Side-chain changes in a minibinder against an HxlR-type protein

The binder covers a mostly helical surface on its target, an HTH hxlR-type domain-containing protein from Actinomycetes. Leucines, a proline and a tryptophan form a nonpolar strip across this surface, with charged and polar residues at its margins. All structures and outcomes here are computed predictions, untested by experiment.

Target sequence: MPAPTAVPTVLAADLALPVTGADRAACPTTDVLRRVGDKWSVLVLVLLGRAPRRFSELQRAVEDISQRMLTRTLRSLEHDGLVSRTVFPTVPATVEYALTELGKSLLVPLSALADWSAVHGPAIQAARRAQG

Starting binder sequence: SVLTEEEVNASFAKVAASLAEAMNKVRNGAFGGDDDDDVDEDGLTPRQRRVLNILRKLWDIALDLFDEYMSIIRRRRSS

Backbone model:
Amino acid sequence: MPAPTAVPTVLAADLALPVTGADRAACPTTDVLRRVGDKWSVLVLVLLGRAPRRFSELQRAVEDISQRMLTRTLRSLEHDGLVSRTVFPTVPATVEYALTELGKSLLVPLSALADWSAVHGPAIQAARRAQG
Amino acid sequence: SVLTEEEVNASFAKVAASLAEAMNKVRNGAFGGDDDDDVDEDGLTPRQRRVLNILRKLWDIALDLFDEYMSIIRRRRSS
């Protein structure tokens, strides 16, 4: 099974950077994010699915994430084998985070779920309001 | 556009297929970890088990959303 070459998701494609609290609340895929118990892990995976990134780039890309929380999130994702950390021989040294092949493959079902929710979400949200 | 049970169910099949494929790839050992000295009783390394647990959580979320969306659609049809 070939690995995905890109992340074709509404979740990844529709997010402006930085991802604000308002963006998270207004996004049609909010149902998925709301149910994920570790919302920071999902956001970091999505951002790294778009490109490798440095710590400061990730922190700027996600509004309200603290340095401590981002550190914990990256360590957890690295421990699970979803994210790798690479040190490049520049002066000063450059450290980048990227998805592993496992991380990319996990993003596929996550993206499918997000896309499914985005297709049906507006009608469902309207029905929720009508219930009252 | 108008939601139907048939449309929601048919499009959900793609979600289920994607999750099943990811679980198969993990079980087949394509992503073996560096900290996996021994396999457990199910033949899984610790890394495989952790990733399968993540995929199971995603499946649970998908089912919960599916059930909620179907419930909402059925209520509007009844009213």

The 79-residue binder lays two helices along the strip. Helix 1 passes over target P109, W116 and H120, while helix 2 runs from target D80 past L106 and L113 to R35 and I124. Each round changes binder positions in the parent, meaning the best design so far.

Round 1. Applied together, E to R at position 21, R to Y at 47 and I to V at 73 are predicted to be strongly detrimental to binding. In the parent, binder R47 rests against target G81, I73 grazes target I124, and E21 has no steady partner. The variant cannot be placed reliably on the target, and no single change can be blamed. The parent is kept.

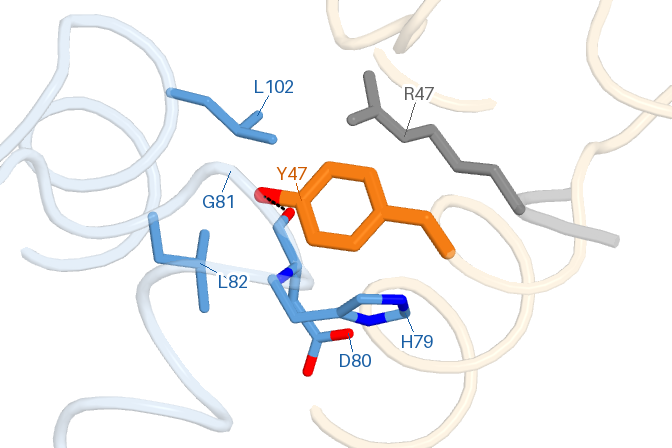
R to Y at position 47 near target H79, D80 and G81, with the old side chain gray, the new one orange and target residues blue. In every panel, a dashed line is a polar contact in that particular model; the discussion ignores those that don't recur across predictions.

Round 2. The variant with L to R at position 65 is predicted to associate far less readily than the parent. Binder L65, on helix 2, lies against target D31, V32, R35 and W116. Arginine probably brings an unfavorable charge into this packed site beside R35. No dependable binding mode emerges, and the change is dropped.

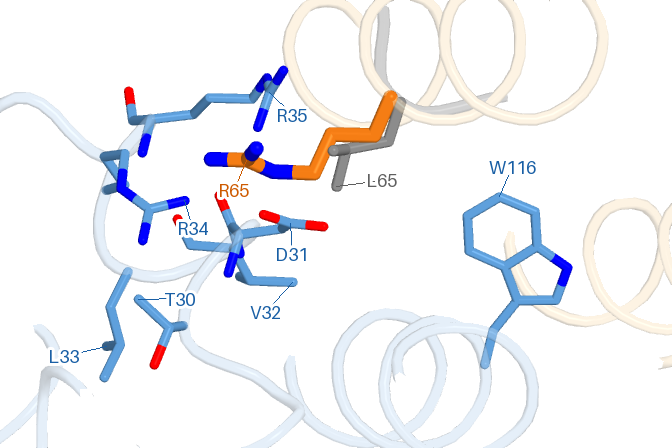
L to R at position 65, overlaid on the parent's pose, near target D31, V32, R35 and W116.

Round 3. With I to M at position 73, predicted binding weakens sharply. Binder I73, late in helix 2, only brushes target I124, yet the methionine variant has no reliable placement. So marginal a contact does not explain the loss. Isoleucine stays.

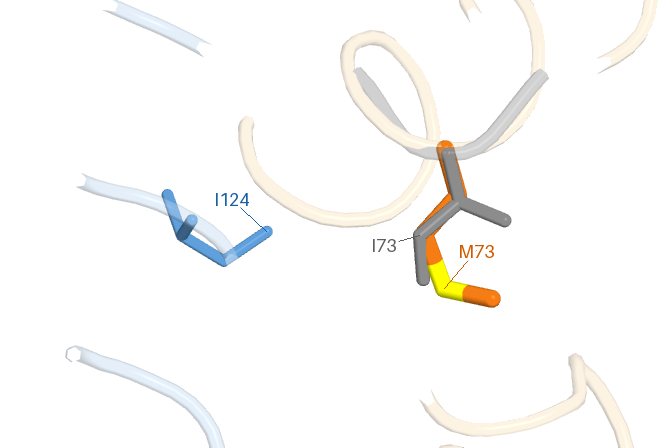
I to M at position 73, overlaid on the parent's pose, near target I124.

Round 4. With V to W at position 51 in place, the binder is expected to fall far short of the parent. Binder V51 meets target L102, and the much larger indole may not fit that space. The modelled complex becomes uncertain, and valine is retained.

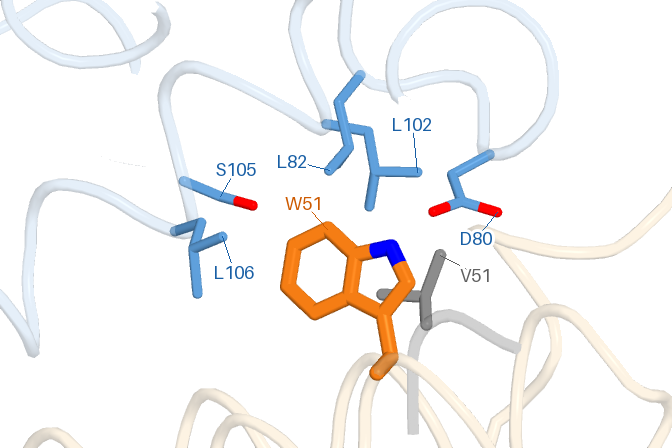
V to W at position 51 near target L82, L102 and L106.

Round 5. Together, V to L at position 26, F to M at 31 and R to S at 75 are predicted to harm binding severely. In the parent, V26 skims target L102, the loop residue F31 covers target E101, L102 and S105, and R75 hydrogen bonds to target Q131. Losing the ring or the hydrogen bond could matter, but the variant has no clear pose and the effects cannot be separated. None is kept.

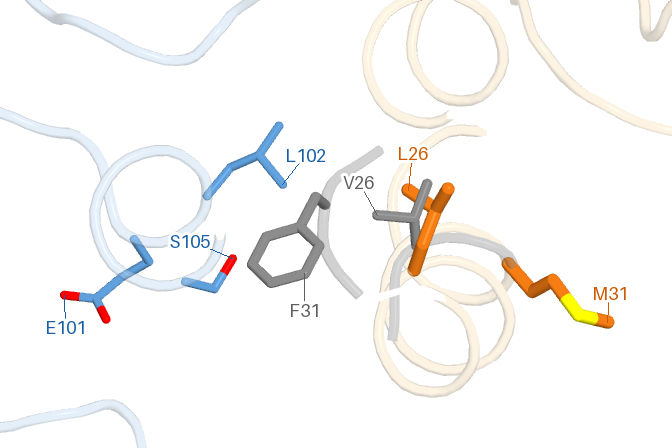
F to M at position 31 and V to L at 26, overlaid on the parent's pose, near target E101, L102 and S105.

Round 6. The variant with S to A at position 18, I to V at 61 and R to A at 76 is predicted to associate more readily than the parent. Binder A18 still touches target P109, V61 keeps target R35 but loses V36, and A76 retains little contact with target A127. Binder L58 gains target P109 and L110, so the smaller side chains may let the helices settle closer. The gain belongs to the set, and all three changes enter the parent.

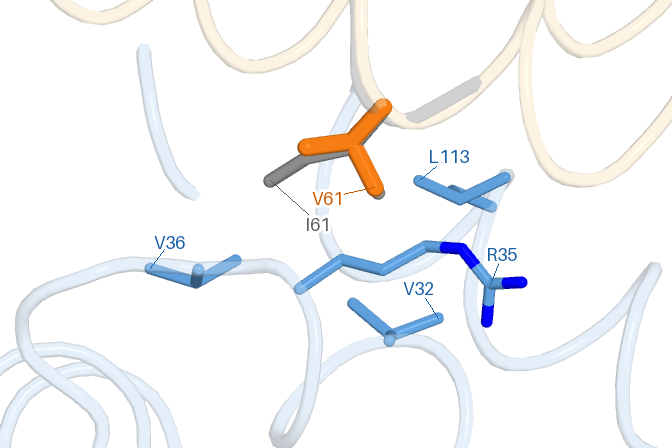
I to V at position 61 near target V32, R35, V36 and L113.

Round 7. With L to I at position 3, V to W at 26 and A to I at 62, computed binding deteriorates greatly. In the parent, L3 lies on target H120, A123 and I124, V26 grazes target L102, and A62 faces target L113. Added bulk at 26 or 62 may crowd the interface, though no trustworthy pose is available to show it. The set is discarded.

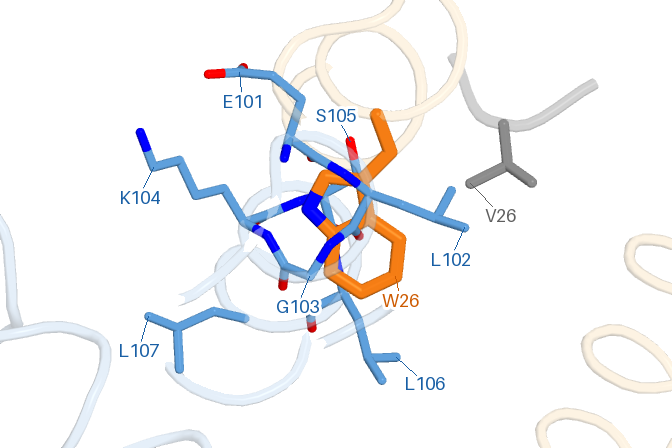
V to W at position 26, overlaid on the parent's pose, near target L102, S105 and L106.

Round 8. With L to F at position 19 in place, the binder is predicted to outperform the parent. Both side chains reach from helix 1 to target P109, while binder L58 loses its contacts with target P109 and L110. Aromatic rings stack well against proline, which may account for the gain. F19 is carried forward.

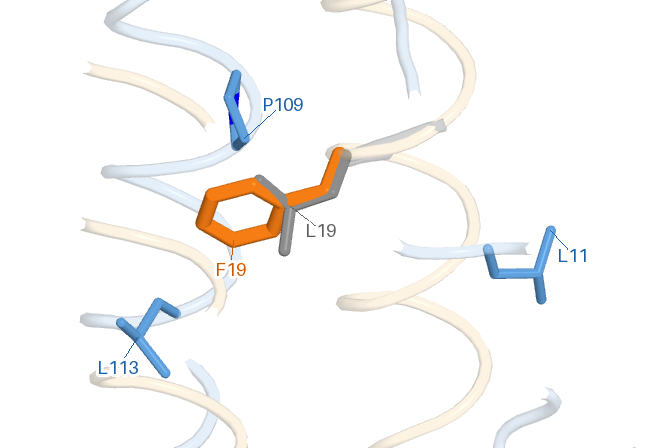
L to F at position 19 near target L11, P109 and L113, with the old binder overlaid on the new pose.

Round 9. Applied to this binder, L to I at position 65 is predicted to be neutral. Isoleucine keeps target D31, R35 and W116 and adds V32. Elsewhere, binder L58 gains target L110 and binder L3 loses target H120. Unlike arginine, isoleucine preserves the site's nonpolar character, a likely reason it is tolerated. The parent keeps L65.

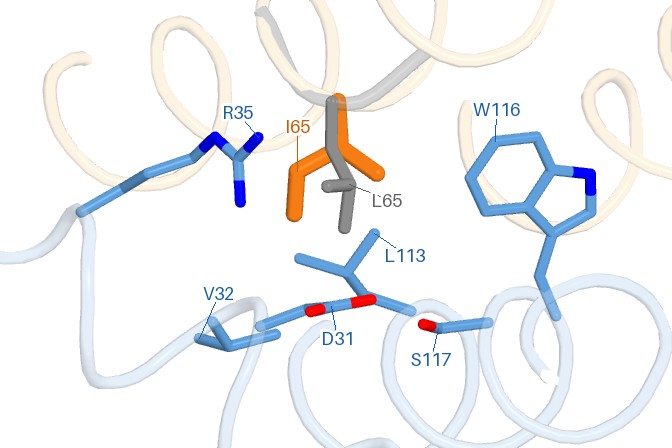
L to I at position 65 near target D31, V32, R35 and W116.

Round 10. The variant with S to A at position 78 is expected to associate about as readily as the parent. Neither residue, at the end of helix 2, engages the target steadily. Packing against target D80 passes from binder R47 to I54, and the change is not adopted.

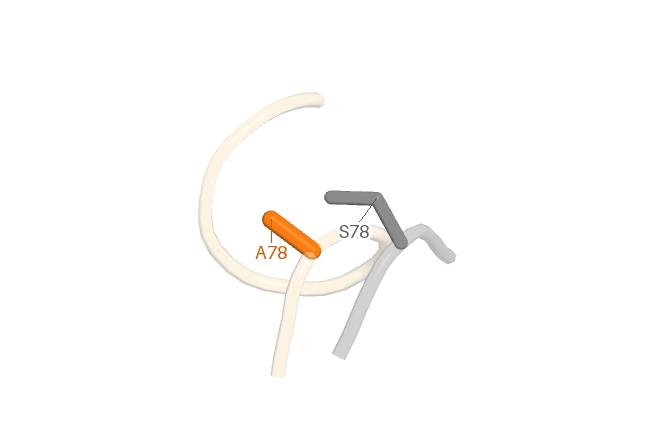
S to A at position 78, with no target residue near enough to draw.

Round 11. With E to N at position 21, predicted binding holds steady. This helix 1 position makes no lasting target contact in either form, suggesting that its negative charge contributes little. E21 remains.

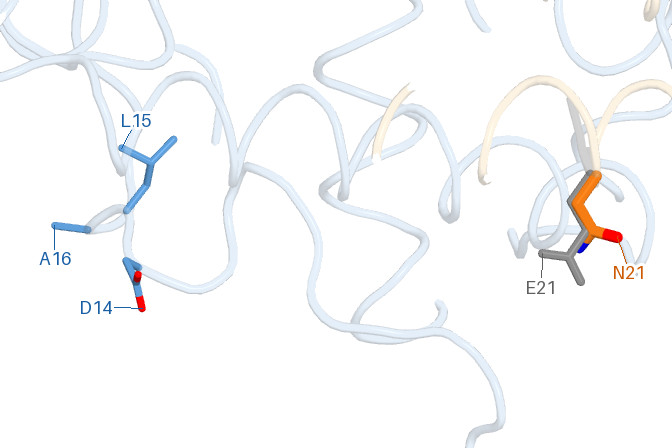
E to N at position 21 with target D14, L15 and A16.

Round 12. With V to P at position 51, E to M at 68 and R to I at 75, the binder is predicted to underperform the parent by a wide margin. Binder P51 still meets target L102 and I75 makes fuller contact with target Q131, but M68 forfeits salt bridges to target R35 and R128. Binder R47 also leaves target D80 and G81, and binder L65 leaves target D31. Lost charge pairing and a proline within helix 2 are both plausible causes. The parent stands.

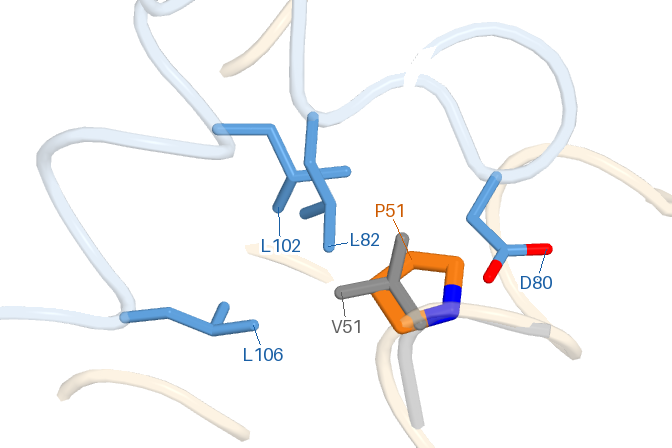
V to P at position 51 near target D80, L82, L102 and L106.

Round 13. Changing A to N at position 22 is predicted to benefit binding. Alanine touches only target P109, whereas asparagine also reaches target S105 and hydrogen bonds to it. Binder F31 regains target S105, and binder L58 regains target L110. Pairing an amide with the serine at the strip's edge probably helps, and N22 joins the parent.

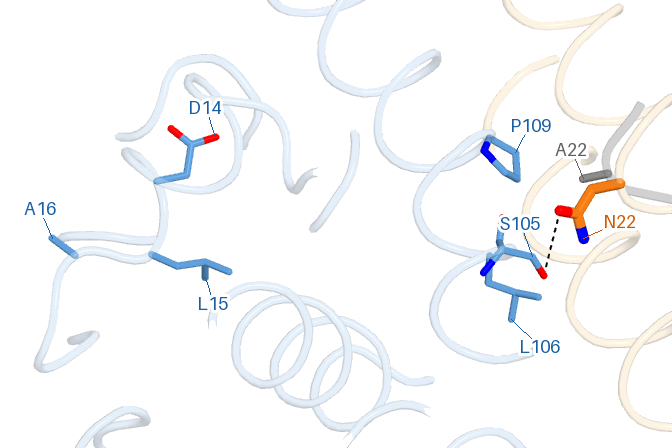
A to N at position 22 near target S105, L106 and P109.

Round 14. The variant with Y to L at position 69 is predicted to associate less readily than the parent. Leucine maintains packing with target W116, H120 and I124 but cannot make tyrosine's hydrogen bonds to target D31 and S117. Binder V8 also loses target W116, including a backbone hydrogen bond, and binder L3 loses target A123. Nonpolar contact alone appears insufficient here, and Y69 stays.

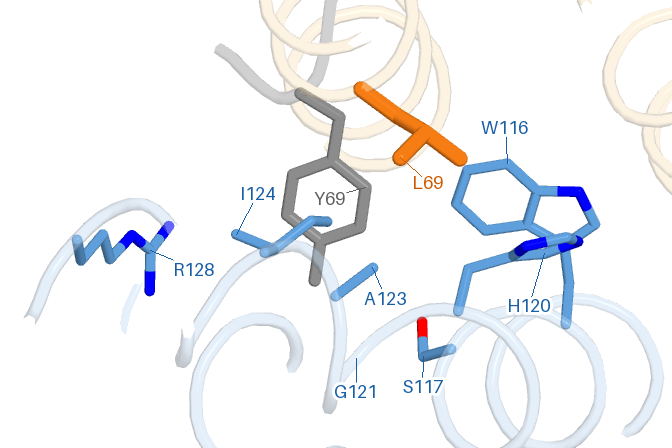
Y to L at position 69 near target W116, S117, H120 and I124.

Round 15. With A to E at position 18, I to E at 54 and L to N at 65, modelled binding weakens drastically. In the parent, A18 contacts target P109, I54 lightly touches target D80, L82 and L106, and L65 sits against target D31, R35 and W116. The variant finds no convincing pose, perhaps because polar groups are costly to bury and glutamate repels target D80. All three changes are rejected.

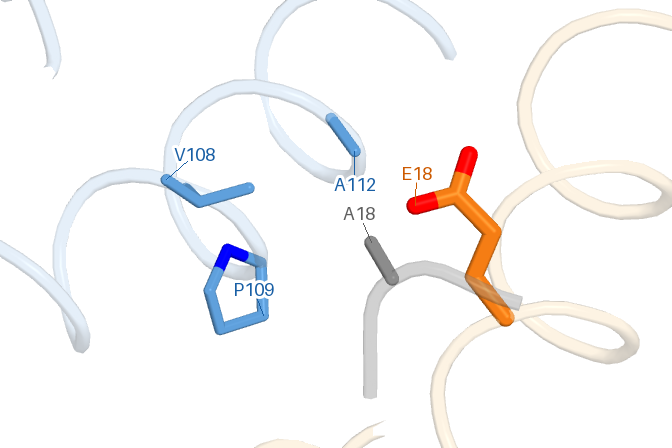
A to E at position 18, overlaid on the parent's pose, near target V108, P109 and A112.

Round 16. With E to K at position 7 in place, the binder is predicted to roughly match the parent. Either side chain merely grazes target H120, which may be why reversing the charge matters little. E7 is retained.

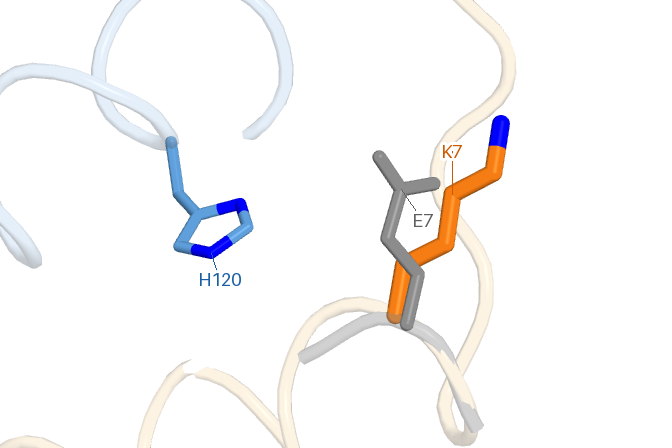
E to K at position 7 near target H120.

Round 17. Applied together, V to I at position 61, A to L at 62 and Y to H at 69 are predicted to be highly detrimental. Binder I61 touches target R35 and V36, as V61 does in this parent, and L62 adds target W116 to L113. Binder H69 hydrogen bonds to target H120 instead of D31 and S117, and both it and binder V8 lose target W116. New packing elsewhere suggests a shifted interface that fails to compensate. The parent is unchanged.

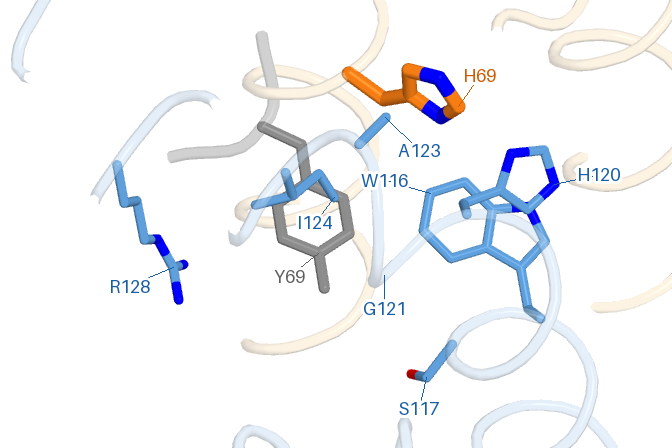
Y to H at position 69 near target W116, S117, H120 and I124.

Round 18. The variant with V to I at position 8 is expected to associate about as readily as the parent. It preserves the backbone hydrogen bond to target W116 and packing with W116 and H120, although binder L3 loses target H120 and A123. The extra carbon seems tolerated without benefit, and V8 stays.

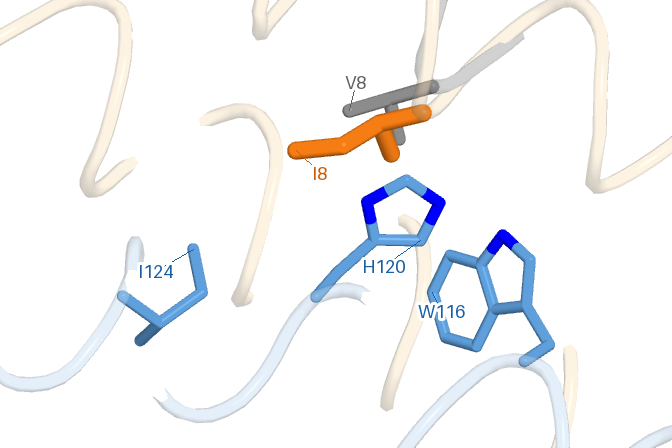
V to I at position 8 near target W116, H120 and I124.

Round 19. With V to I at position 15, predicted binding weakens. Isoleucine adds target A112 to valine's contacts with L113 and W116, but binder L58 loses target L110. The larger residue may wedge the surfaces apart, and V15 is kept.

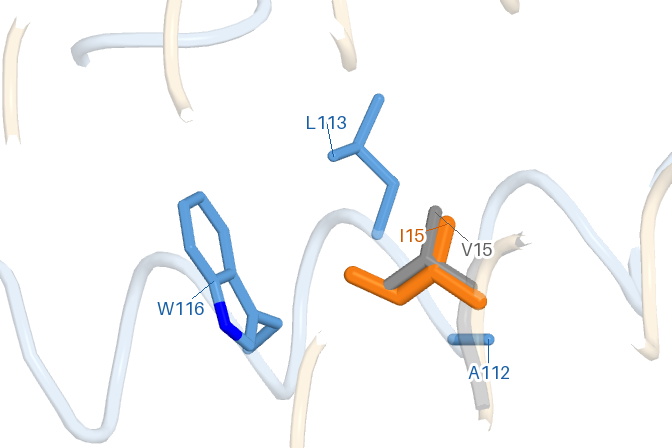
V to I at position 15 near target A112, L113 and W116.

The best design comes from round 13 and is predicted to bind far better than the start, with a confidently modelled interface. It carries S to A at position 18, L to F at 19, A to N at 22, I to V at 61 and R to A at 76.

Final binder sequence: SVLTEEEVNASFAKVAAAFAENMNKVRNGAFGGDDDDDVDEDGLTPRQRRVLNILRKLWDVALDLFDEYMSIIRRARSS

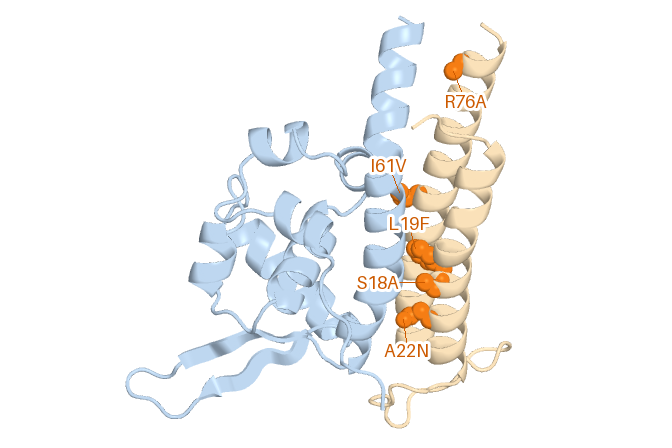
The final complex, with the target pale blue, the binder pale orange and side chains that differ from the start as orange spheres.

The predictions favor a closely fitted nonpolar core around target L113 and W116, supplied by binder V8, F12, V15, A62, L65 and F66. Isoleucine is tolerated at 8 and 65, but valine is preferred at 15. Against target P109, they favor aromatic F19 on the binder, alongside N22, which hydrogen bonds to target S105. The smaller binder residues A18, V61 and A76 are supported only as a group.

Around this core, the favored design keeps specific polar pairs: binder Y69 with target D31 and S117, binder D64 and E68 with target R35, E68 also with target R128, and binder R50 with target D80. Of these, only Y69 is tested alone. The predictions disfavor arginine at binder position 65, tryptophan at 51, leucine at 69 and, for unclear reasons, methionine at 73. The single changes at peripheral positions 7, 21 and 78 offer no predicted gain.